# Binding a lysine-rich surface around a tryptophan

How does a small protein hold a surface that is both greasy and strongly charged? The target is an IPExxxVDY family protein from Sporocytophaga. The site studied here places an aromatic residue, W30, and the ring of H26 among four lysines, K24, K27, K34 and K42. A binder has to cover the rings with nonpolar surface and also answer the positive charge.

The binder is an 82-residue helical minibinder. Everything said here about structure or binding comes from computation; nothing has been measured at the bench. Each trial changes one or two residues of the running best, which is replaced only when a variant is predicted to bind better.

Target sequence: MKTTKLVVDYEYDFEFFAIISSVKAHKLAWSINKVLSINLCKQEDIKLDFIKDWKLVITNYIYEKEYSVFRLLKNRSCESENLPKPFLVPELKEYDYFIHMSGEVMLFETAELFEKLKELQIVQYVKKIEVNKLKSKENLIF

Starting binder sequence: NEEEEIEELVEEYLEDEIAELIGELFYNNISSEDMIEFLEEIISNDSLSDEEIQQDIISALQVYFGKDSDEIVEKIREQIAQ

Here is the predicted structure of the unmutated complex.
């Protein structure tokens, strides 16, 4: 009774946003905390293993509530000098960071999130991403 | 040296014991140059009250060190509550 198509469809129940910002991850996380009144905290790096024995080590900040999870993720992997594709989402390599919102309740509506993020001088650009169109969407299942 | 520099940055706002623990946390994690710069930006904001600066130090520790800062954060919150 299991189908591969059905499982894949349910794995993408999150909202995803891409950010251009030249600041370091901790400064962006701190600034997001202030403007959204949340408490992103650094968590252990997300490690992804790929075919050909290369892996990604992704900086990860999390704010977790009972029904909602909000993450800030860095696109470029730590320890990336020898990696062929050193990005969490290589087709979005021009973006520095991602917001990943999941859970039974989304912590913010898209319009509210954009309004608040655009207040930050360090955020140059923010875009909502259609996850189903990404080649790398399987990298975003945590 | 970096441990001592971090202690000096925060000791105006935090008890000596807490400042020493923050310095030790930075020393043990080796990547402190970015955080020293970050703490300088926070502390130099003359428009904030002492408590607001103390809360910003908590937030900075959490975003940089995560759970490794939990004990220190608890001690800062106890100081603020006094």
């Amino acid at each position: 009774m299991k189908t591969t198509k059905l499982v894949v469809d349910y794995e993408y129940d999150f909202e995803f946003f891409a950010i251009i910002s030249s600041v370091k991850a901790h400064k962006l996380a701190w600034s997001i905390n202030k403007v959204l009144s949340i408490n992103l905290c650094k968590q252990e790096d997300i490690k992804l293993d790929f075919i050909k024995d290369w892996k990604l080590v992704i900086t990860n900040y999390i704010y977790e509530k009972e029904y909602s999870v909000f993450r800030l993720l860095k696109n470029r992997s730590c320890e990336s000098e020898n990696l062929p594709k050193p990005f969490l989402v290589p087709e979005l390599k021009e973006y520095d960071y991602f917001i990943h919102m999941s859970g039974e309740v989304m912590l913010f509506e898209t319009a509210e999130l954009f309004e608040k993020l655009k207040e930050l001088q360090i955020v140059q650009y923010v875009k909502k991403i259609e996850v189903n169109k990404l080649k790398s969407k399987e990298n975003l299942i945590f | 040296n970096e441990e001592e520099e971090i202690e000096e940055l925060v000791e105006e706002y935090l008890e000596d014991e807490i400042a020493e623990l923050i310095g030790e946390l930075f020393y043990n994690n080796i990547s402190s140059e970015d955080m020293i710069e970050f703490l300088e930006e926070i502390i130099s904001n003359d428009s904030l009250s002492d408590e607001e600066i103390q809360q910003d130090i908590i937030s900075a520790l959490q975003v940089y060190f995560g759970k490794d800062s939990d004990e220190i954060v608890e001690k800062i919150r106890e100081q603020i509550a006094q």

In the starting model, binder helices 3 and 4 make the contacts. Binder F38, I42, D56 and V63 pack on target W30, while binder D34, E41 and D56 form salt bridges with target K24, K27 and K34. Binder Y64 lies against target H26.

## Helix 3, facing H26, K27 and W30

Problem: Does a flat aromatic ring or a flexible aliphatic chain better suit the nonpolar part of helix 3? Trial 1 makes the mutations F38L + Q54R in the binder.

Solution: The pair is predicted to bind better, and both mutations carry forward. L38 still packs on target H26, K27 and W30, as F38 did, so the smaller side chain gives up none of these partners. Position 54, on helix 4, has no steady target contact before or after. Elsewhere, binder E37 gains a salt bridge with target K24, and binder S59 gains a hydrogen bond to target W30. Leucine probably suits this greasy patch, but the trial cannot divide the gain between the two mutations.

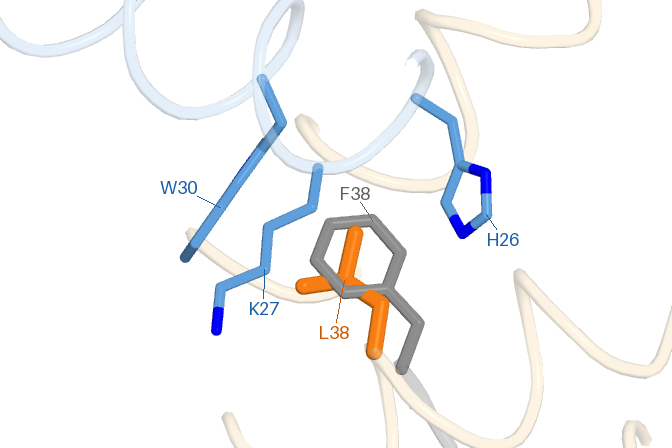
Close-up of F38L, with the old side chain in gray, the new one in orange and target residues H26, K27 and W30 in blue. Only one of the repeated predictions is pictured each time, with dashes for its possible hydrogen bonds; only those that persist from model to model count as bonds in the text.

Problem: What happens when a leucine next to the contact position loses a little bulk? Trial 2 makes the single mutation L39V.

Solution: Predicted binding is weaker, so L39 stays. This helix 3 residue has no steady contact with the target, and neither does its replacement. The interface contacts therefore do not explain the loss. An effect within the binder itself is possible, but contacts with the target cannot show it.

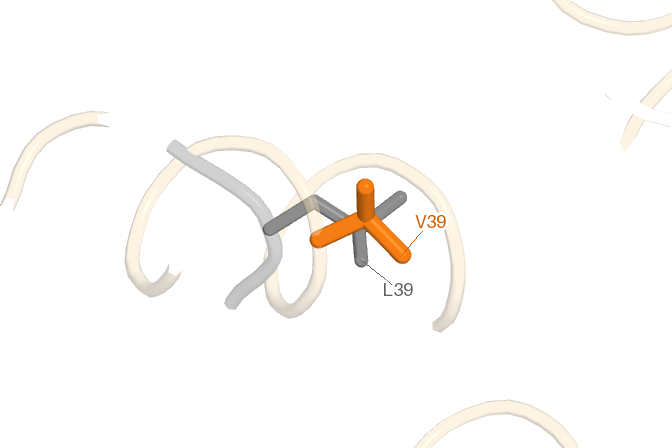
Close-up of L39V, where no target residue is close enough to be drawn.

## Helix 4, beside H26 and K42

Problem: Does the end of helix 4 need a large side chain, or will a small polar one do? Trial 3 makes the mutation Y64S.

Solution: Computed binding goes down, and Y64 is kept. The tyrosine packs on target H26; the serine loses that contact and only grazes target K42. The salt bridge between binder E37 and target K24 disappears as well. A likely reason is that serine is too small and too polar to replace the tyrosine's cover over the histidine.

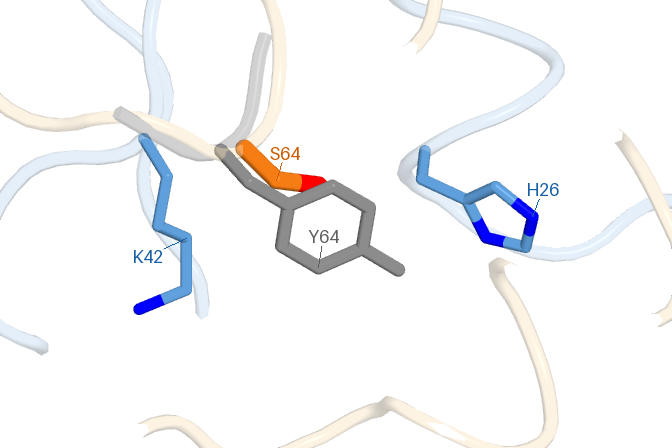
Close-up of Y64S, with target residues H26 and K42.

Problem: Can helix 4 take a shorter amide while the loop after it takes a bulky ring? Trial 4 combines Q62N + G66Y.

Solution: Predicted affinity decreases sharply, and neither mutation is kept. In the running best, Q62 brushes target C41, and G66 lies lightly against target C41 and K42. With both changes, the model no longer settles on a reliable bound arrangement, so there are no new contacts to interpret. Replacing glycine with tyrosine adds a great deal of bulk close to the target, which may be the trouble, but the pair does not separate the two effects.

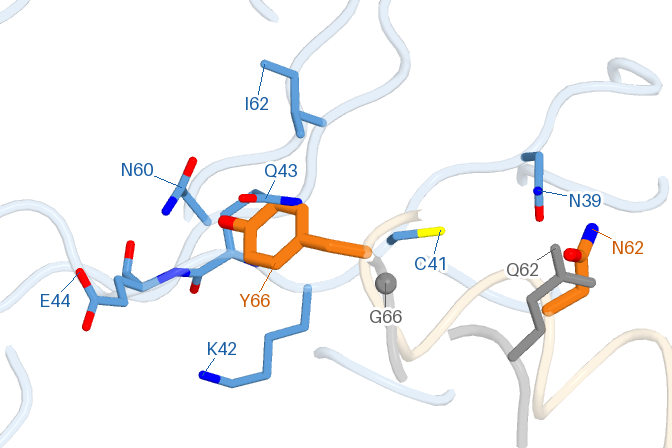
Close-up of G66Y and Q62N, laid onto the earlier design's pose, with target residues including N39, C41, K42 and E44.

Problem: If position 64 stays nonpolar but loses its ring and hydroxyl, does it still serve? Trial 5 makes the mutation Y64L.

Solution: This variant is predicted to bind better, and L64 joins the running best. Leucine packs on target H26 just as tyrosine did, although the hydrogen bond from binder S59 to target W30 is lost. The inference is that a compact, fully nonpolar side chain covers the histidine without leaving a hydroxyl group to satisfy.

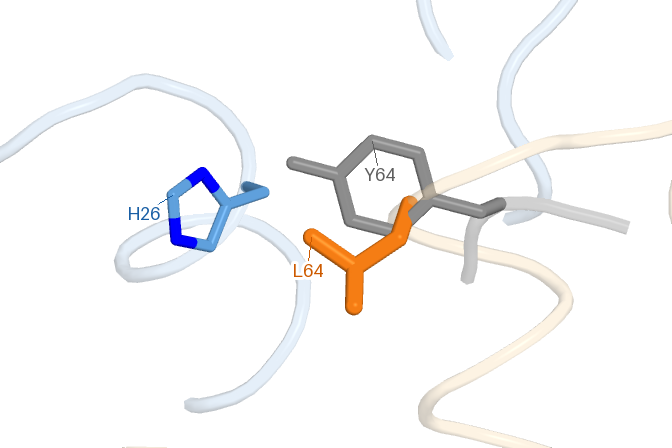
Close-up of Y64L, with target residue H26.

## From W30 to the lysine edge

Problem: How much depends on the length of a nonpolar side chain on helix 3 and on a positive charge on helix 5? Trial 6 combines L38V + K67M.

Solution: Computed binding falls by a wide margin, and the running best is unchanged. There, L38 packs on target W30, while K67 packs on target E44 and forms a salt bridge with it. The variant yields no dependable bound model. Methionine cannot supply the lysine's charge, and valine is shorter than leucine; either loss could contribute, and the trial does not say which matters more.

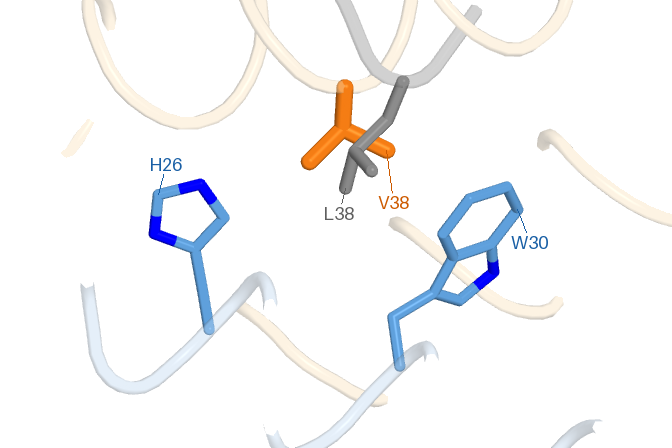
Close-up of L38V, with target residues H26 and W30.

Problem: Can proline replace an acid on helix 3 while a new acid appears on helix 4? Trial 7 combines D34P + L64E.

Solution: The pair is predicted to bind worse and is not adopted. D34 had a salt bridge with target K24 and packed on H26. P34 still packs on both, and its backbone hydrogen-bonds to H26, but the charge pairing is gone. E64 trades the packing of L64 on H26 for a salt bridge with target K42, and binder S59 regains its hydrogen bond to W30. The new polar contacts apparently do not repay what is lost, though the blame cannot be assigned to one position.

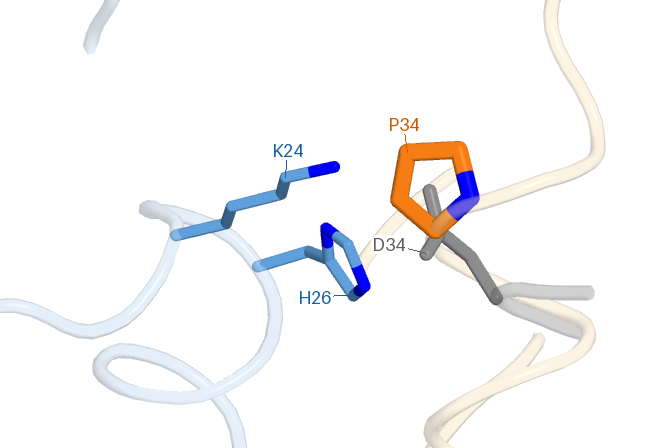
Close-up of D34P, with target residues K24 and H26.

Problem: Can a residue far from the target matter when its charge stays the same and only its length changes? Trial 8 makes the mutation D16E on helix 2.

Solution: Predicted binding is stronger, and E16 carries forward. Neither D16 nor E16 has a steady target contact. The differences appear elsewhere: binder D56 packs on target K34, S59 hydrogen-bonds to target N33, and V63 packs on target H26. These shifts accompany the gain, but the contacts do not show how a change at position 16 would cause them.

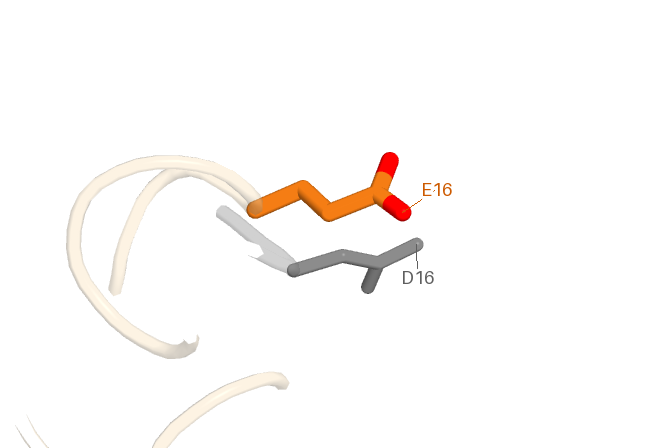
Close-up of D16E, where no target residue is close enough to be drawn.

Problem: Is there room beside the target's tryptophan for something larger and more polar than alanine? Trial 9 makes the mutation A60N on helix 4.

Solution: Predicted affinity drops heavily, and A60 remains. The alanine only skims target W30, yet with asparagine the model loses confidence in how the two proteins fit together. The small contact may understate the position's importance: a larger side chain probably has little space here.

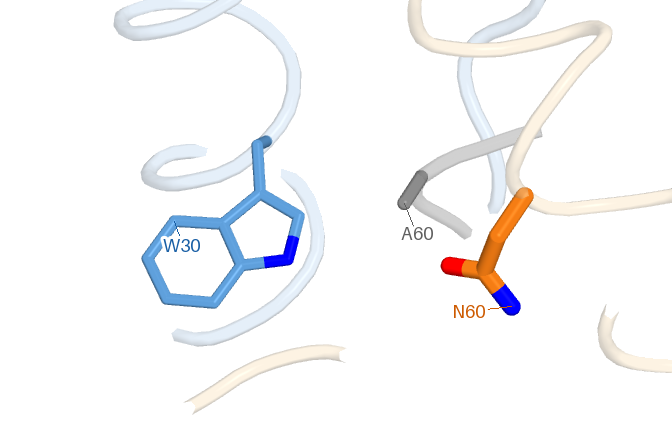
Close-up of A60N, with target residue W30.

## Charge and polarity facing the lysines

Problem: Does position 34 need a negative charge, or is a neutral polar side chain enough? Trial 10 makes the mutation D34Q.

Solution: Computed binding is essentially unchanged, so the running best keeps D34. The salt bridge with target K24 gives way to a hydrogen bond with target K42, while packing on H26 persists. Binder E37 now forms a salt bridge with K24 and a hydrogen bond to H26, and the backbones of binder V63 and target K42 pair. Against that, D56 no longer packs on K34, S59 loses its hydrogen bond to N33, and Q62 its packing on C41. Gains and losses plausibly offset one another, with the nearby acid E37 covering for the missing charge.

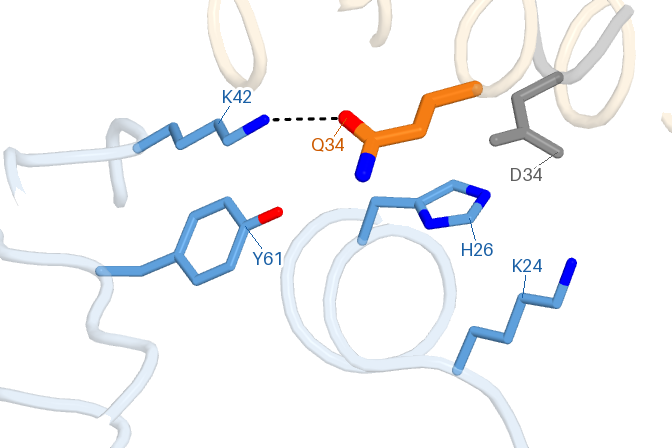
Close-up of D34Q, with target residues K24, H26, K42 and Y61.

Problem: How sensitive is helix 4 to side chains that branch close to the backbone? Trial 11 combines S59T + L64I.

Solution: The pair is predicted to bind far worse, and both positions stay as they were. T59 hydrogen-bonds to target W30 where S59 bonded to N33. I64 only skims H26 and K42, whereas L64 packs firmly on H26. Binder V63 gains packing on target Y61 and a backbone pairing with K42, but D56 loses its packing on K34, and Q62 loses both its packing on C41 and its backbone pairing with K42. The weaker cover over H26 may be part of the cause, although isoleucine is as nonpolar as leucine and the two mutations are not separated.

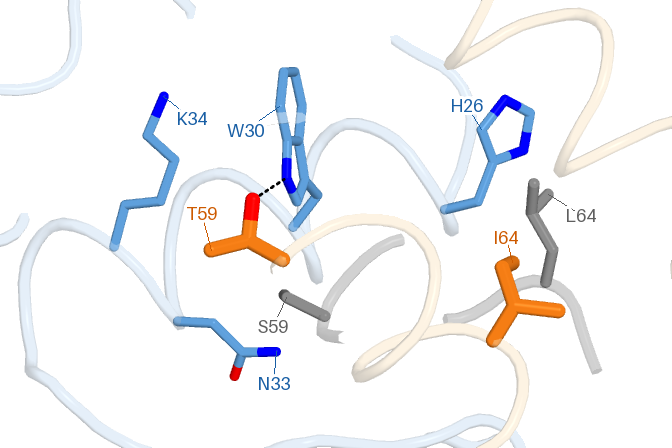
Close-up of S59T and L64I, with target residues H26, W30, N33 and K34.

Problem: What follows when an acid facing a lysine becomes a base? Trial 12 makes the mutation E41R on helix 3.

Solution: Predicted binding is weaker, and E41 is retained. The salt bridge between E41 and target K27 becomes two positive charges held close together. Binder E37 takes up a salt bridge with K27, and the backbone of D56 hydrogen-bonds to W30, yet neither appears to compensate. Charge repulsion is the natural inference.

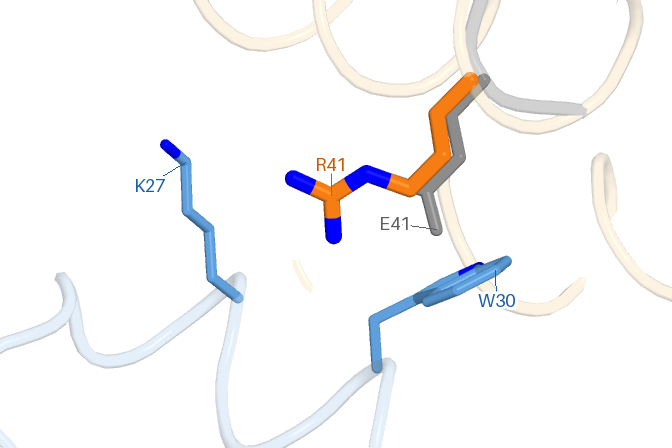
Close-up of E41R, with target residues K27 and W30.

Problem: Would an aromatic ring at position 60 and a greasy chain at position 67 suit the site? Trial 13 combines A60F + K67I.

Solution: Computed binding goes down steeply, and neither mutation is taken up. In the running best, A60 lightly touches target W30, and K67 lies loosely near C41 and K42. The variant gives no bound model worth trusting. Phenylalanine is much larger than alanine, so crowding near W30 is a reasonable suspicion, but losing the lysine at 67 could also contribute.

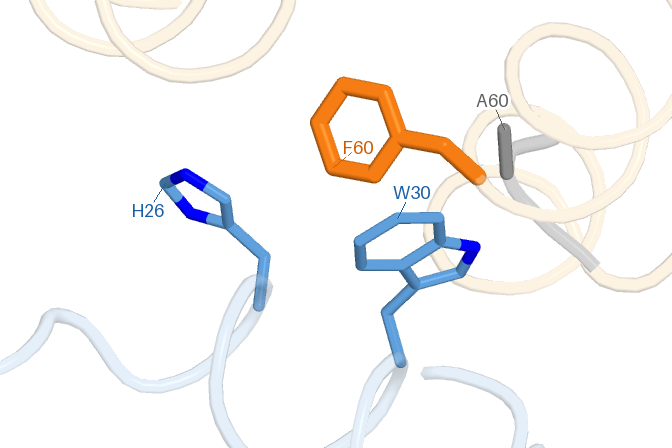
Close-up of A60F, with target residues H26 and W30.

Problem: Can two acids be neutralized together, one to an amide and one to a greasy chain? Trial 14 combines D34N + D56M.

Solution: The double variant is predicted to bind worse, and both acids stay. N34 keeps its packing on target H26 and adds a hydrogen bond there, but loses the salt bridge with K24, which binder E37 picks up. M56 packs on W30 but cannot pair with K34 as D56 did. The S59 bond to N33 and the Q62 contacts with C41 and K42 also vanish. Losing negative charge beside lysines probably hurts, with the share of each mutation unknown.

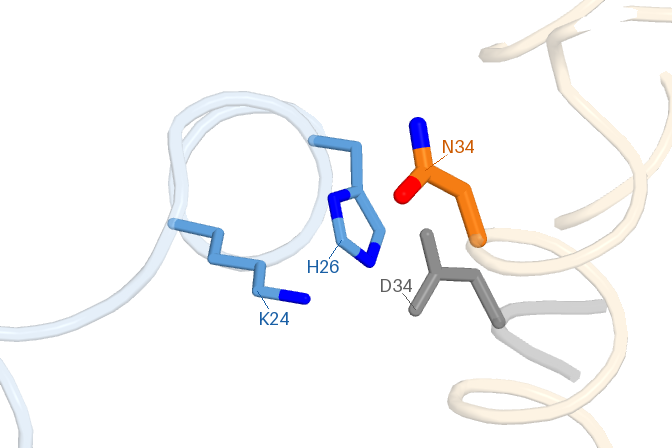
Close-up of D34N, with target residues K24 and H26.

## The outer loop and the helix 4 core

Problem: Do changes of polarity and charge away from the interface affect binding? Trial 15 combines I30T, in a loop, with Q79E, on helix 5.

Solution: Predicted affinity increases, and both mutations enter the running best. Neither position has a steady target contact before or after. Binder Q62 gains a hydrogen bond to target N39, while D34 loses packing on H26, D56 loses packing on K34, and S59 loses its bond to N33. On balance these contacts do not explain the improvement, nor which mutation brings it.

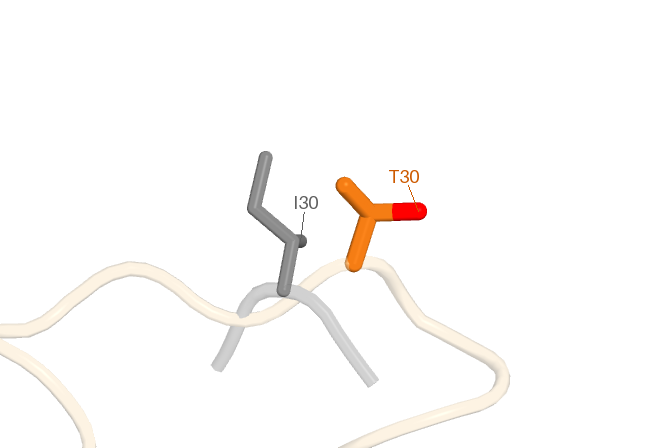
Close-up of I30T, where no target residue is close enough to be drawn.

Problem: Will larger nonpolar side chains on helix 4 cover more of the target? Trial 16 combines S59M + L64W.

Solution: The pair is predicted to bind much worse and is set aside. S59 packs on target W30, but M59 packs on N33 and K34 instead. W64 still reaches H26, as L64 does. V63 gains packing on Y61 and a backbone pairing with K42, and binder K67 gains a salt bridge with target E64. Meanwhile Q62 loses its hydrogen bond to N39, its packing on C41 and its backbone pairing with K42. The added bulk may disturb the fit around Q62, but the cause could lie at either position.

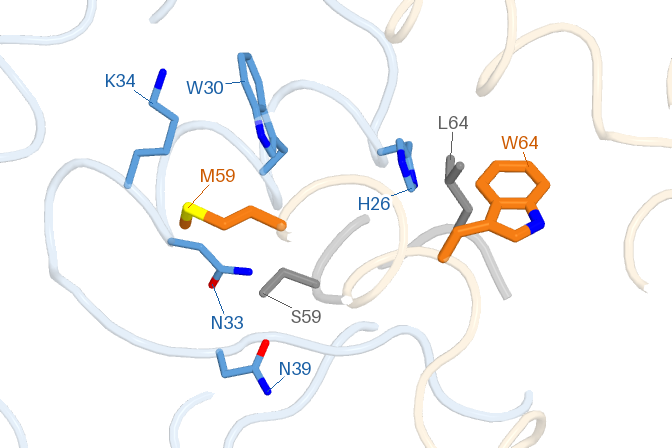
Close-up of S59M and L64W, with target residues including H26, W30, N33, K34 and N39.

Problem: Can helix 3 take back its aromatic ring while helix 4 gains a positive charge? Trial 17 combines L38F + V63K.

Solution: Computed binding collapses, and L38 and V63 are kept. In the running best, L38 packs on target W30 and V63 on target H26. The variant gives no convincing bound arrangement. Bringing another positive charge to a lysine-rich surface is a likely handicap, though the return to phenylalanine cannot be excluded.

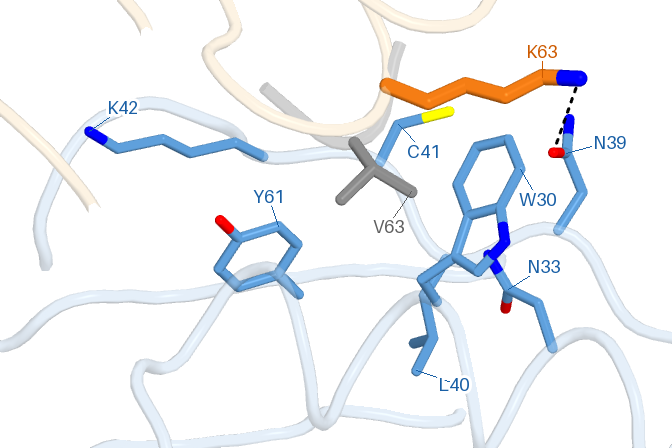
Close-up of V63K, with target residues including W30, K42 and Y61.

## The complete interface

The overall best is the variant from trial 15, which carries F38L, Q54R, Y64L, D16E, I30T and Q79E. It is predicted to bind far better than the starting design, and its modelled interface is confident.

Final binder sequence: NEEEEIEELVEEYLEEEIAELIGELFYNNTSSEDMIELLEEIISNDSLSDEEIRQDIISALQVLFGKDSDEIVEKIREEIAQ

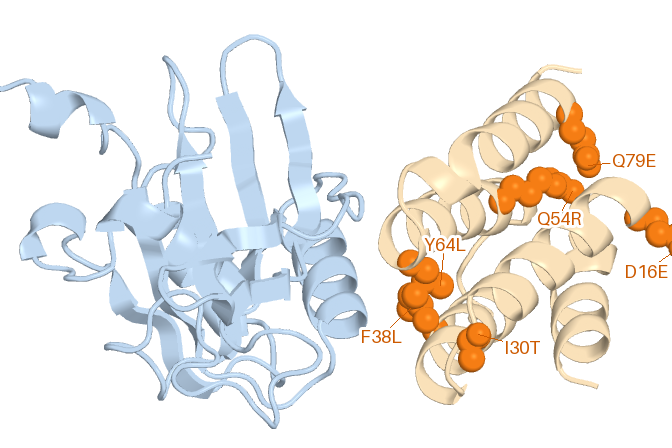
The whole final complex, with the target in pale blue, the binder in pale orange and the side chains that differ from the start as orange spheres.

## What this target wants from a binder

What do the predictions favor? First, compact nonpolar cover over the rings. Binder L38 and I42 pack on target W30, and V63 and L64 on target H26. Position 64 gives the clearest evidence: alone, leucine improves on tyrosine and serine falls short of it. Glutamate, isoleucine and tryptophan there also accompany losses, but always with a second mutation. Position 60 favors small alanine, since asparagine alone is very costly and phenylalanine fares badly in a pair.

Second, acids facing the lysines. E41 pairs with K27, and reversing its charge weakens predicted binding. D56 pairs with K34 and is best kept, though its only replacement was tested alongside another. D34 pairs with K24, but glutamine does about as well there, so that charge seems less essential.

Third, matched polar contacts at the edge. Q62 meets N39, C41 and K42, and K67 pairs with E44; changes at both accompany large losses, always in pairs. S59 likewise seems best left small.

What is best avoided is extra positive charge near the lysines, and bulk where helix 4 lies close to the target. Residues away from the interface deserve attention too: D16E helps and L39V hurts, for reasons the contacts do not reveal.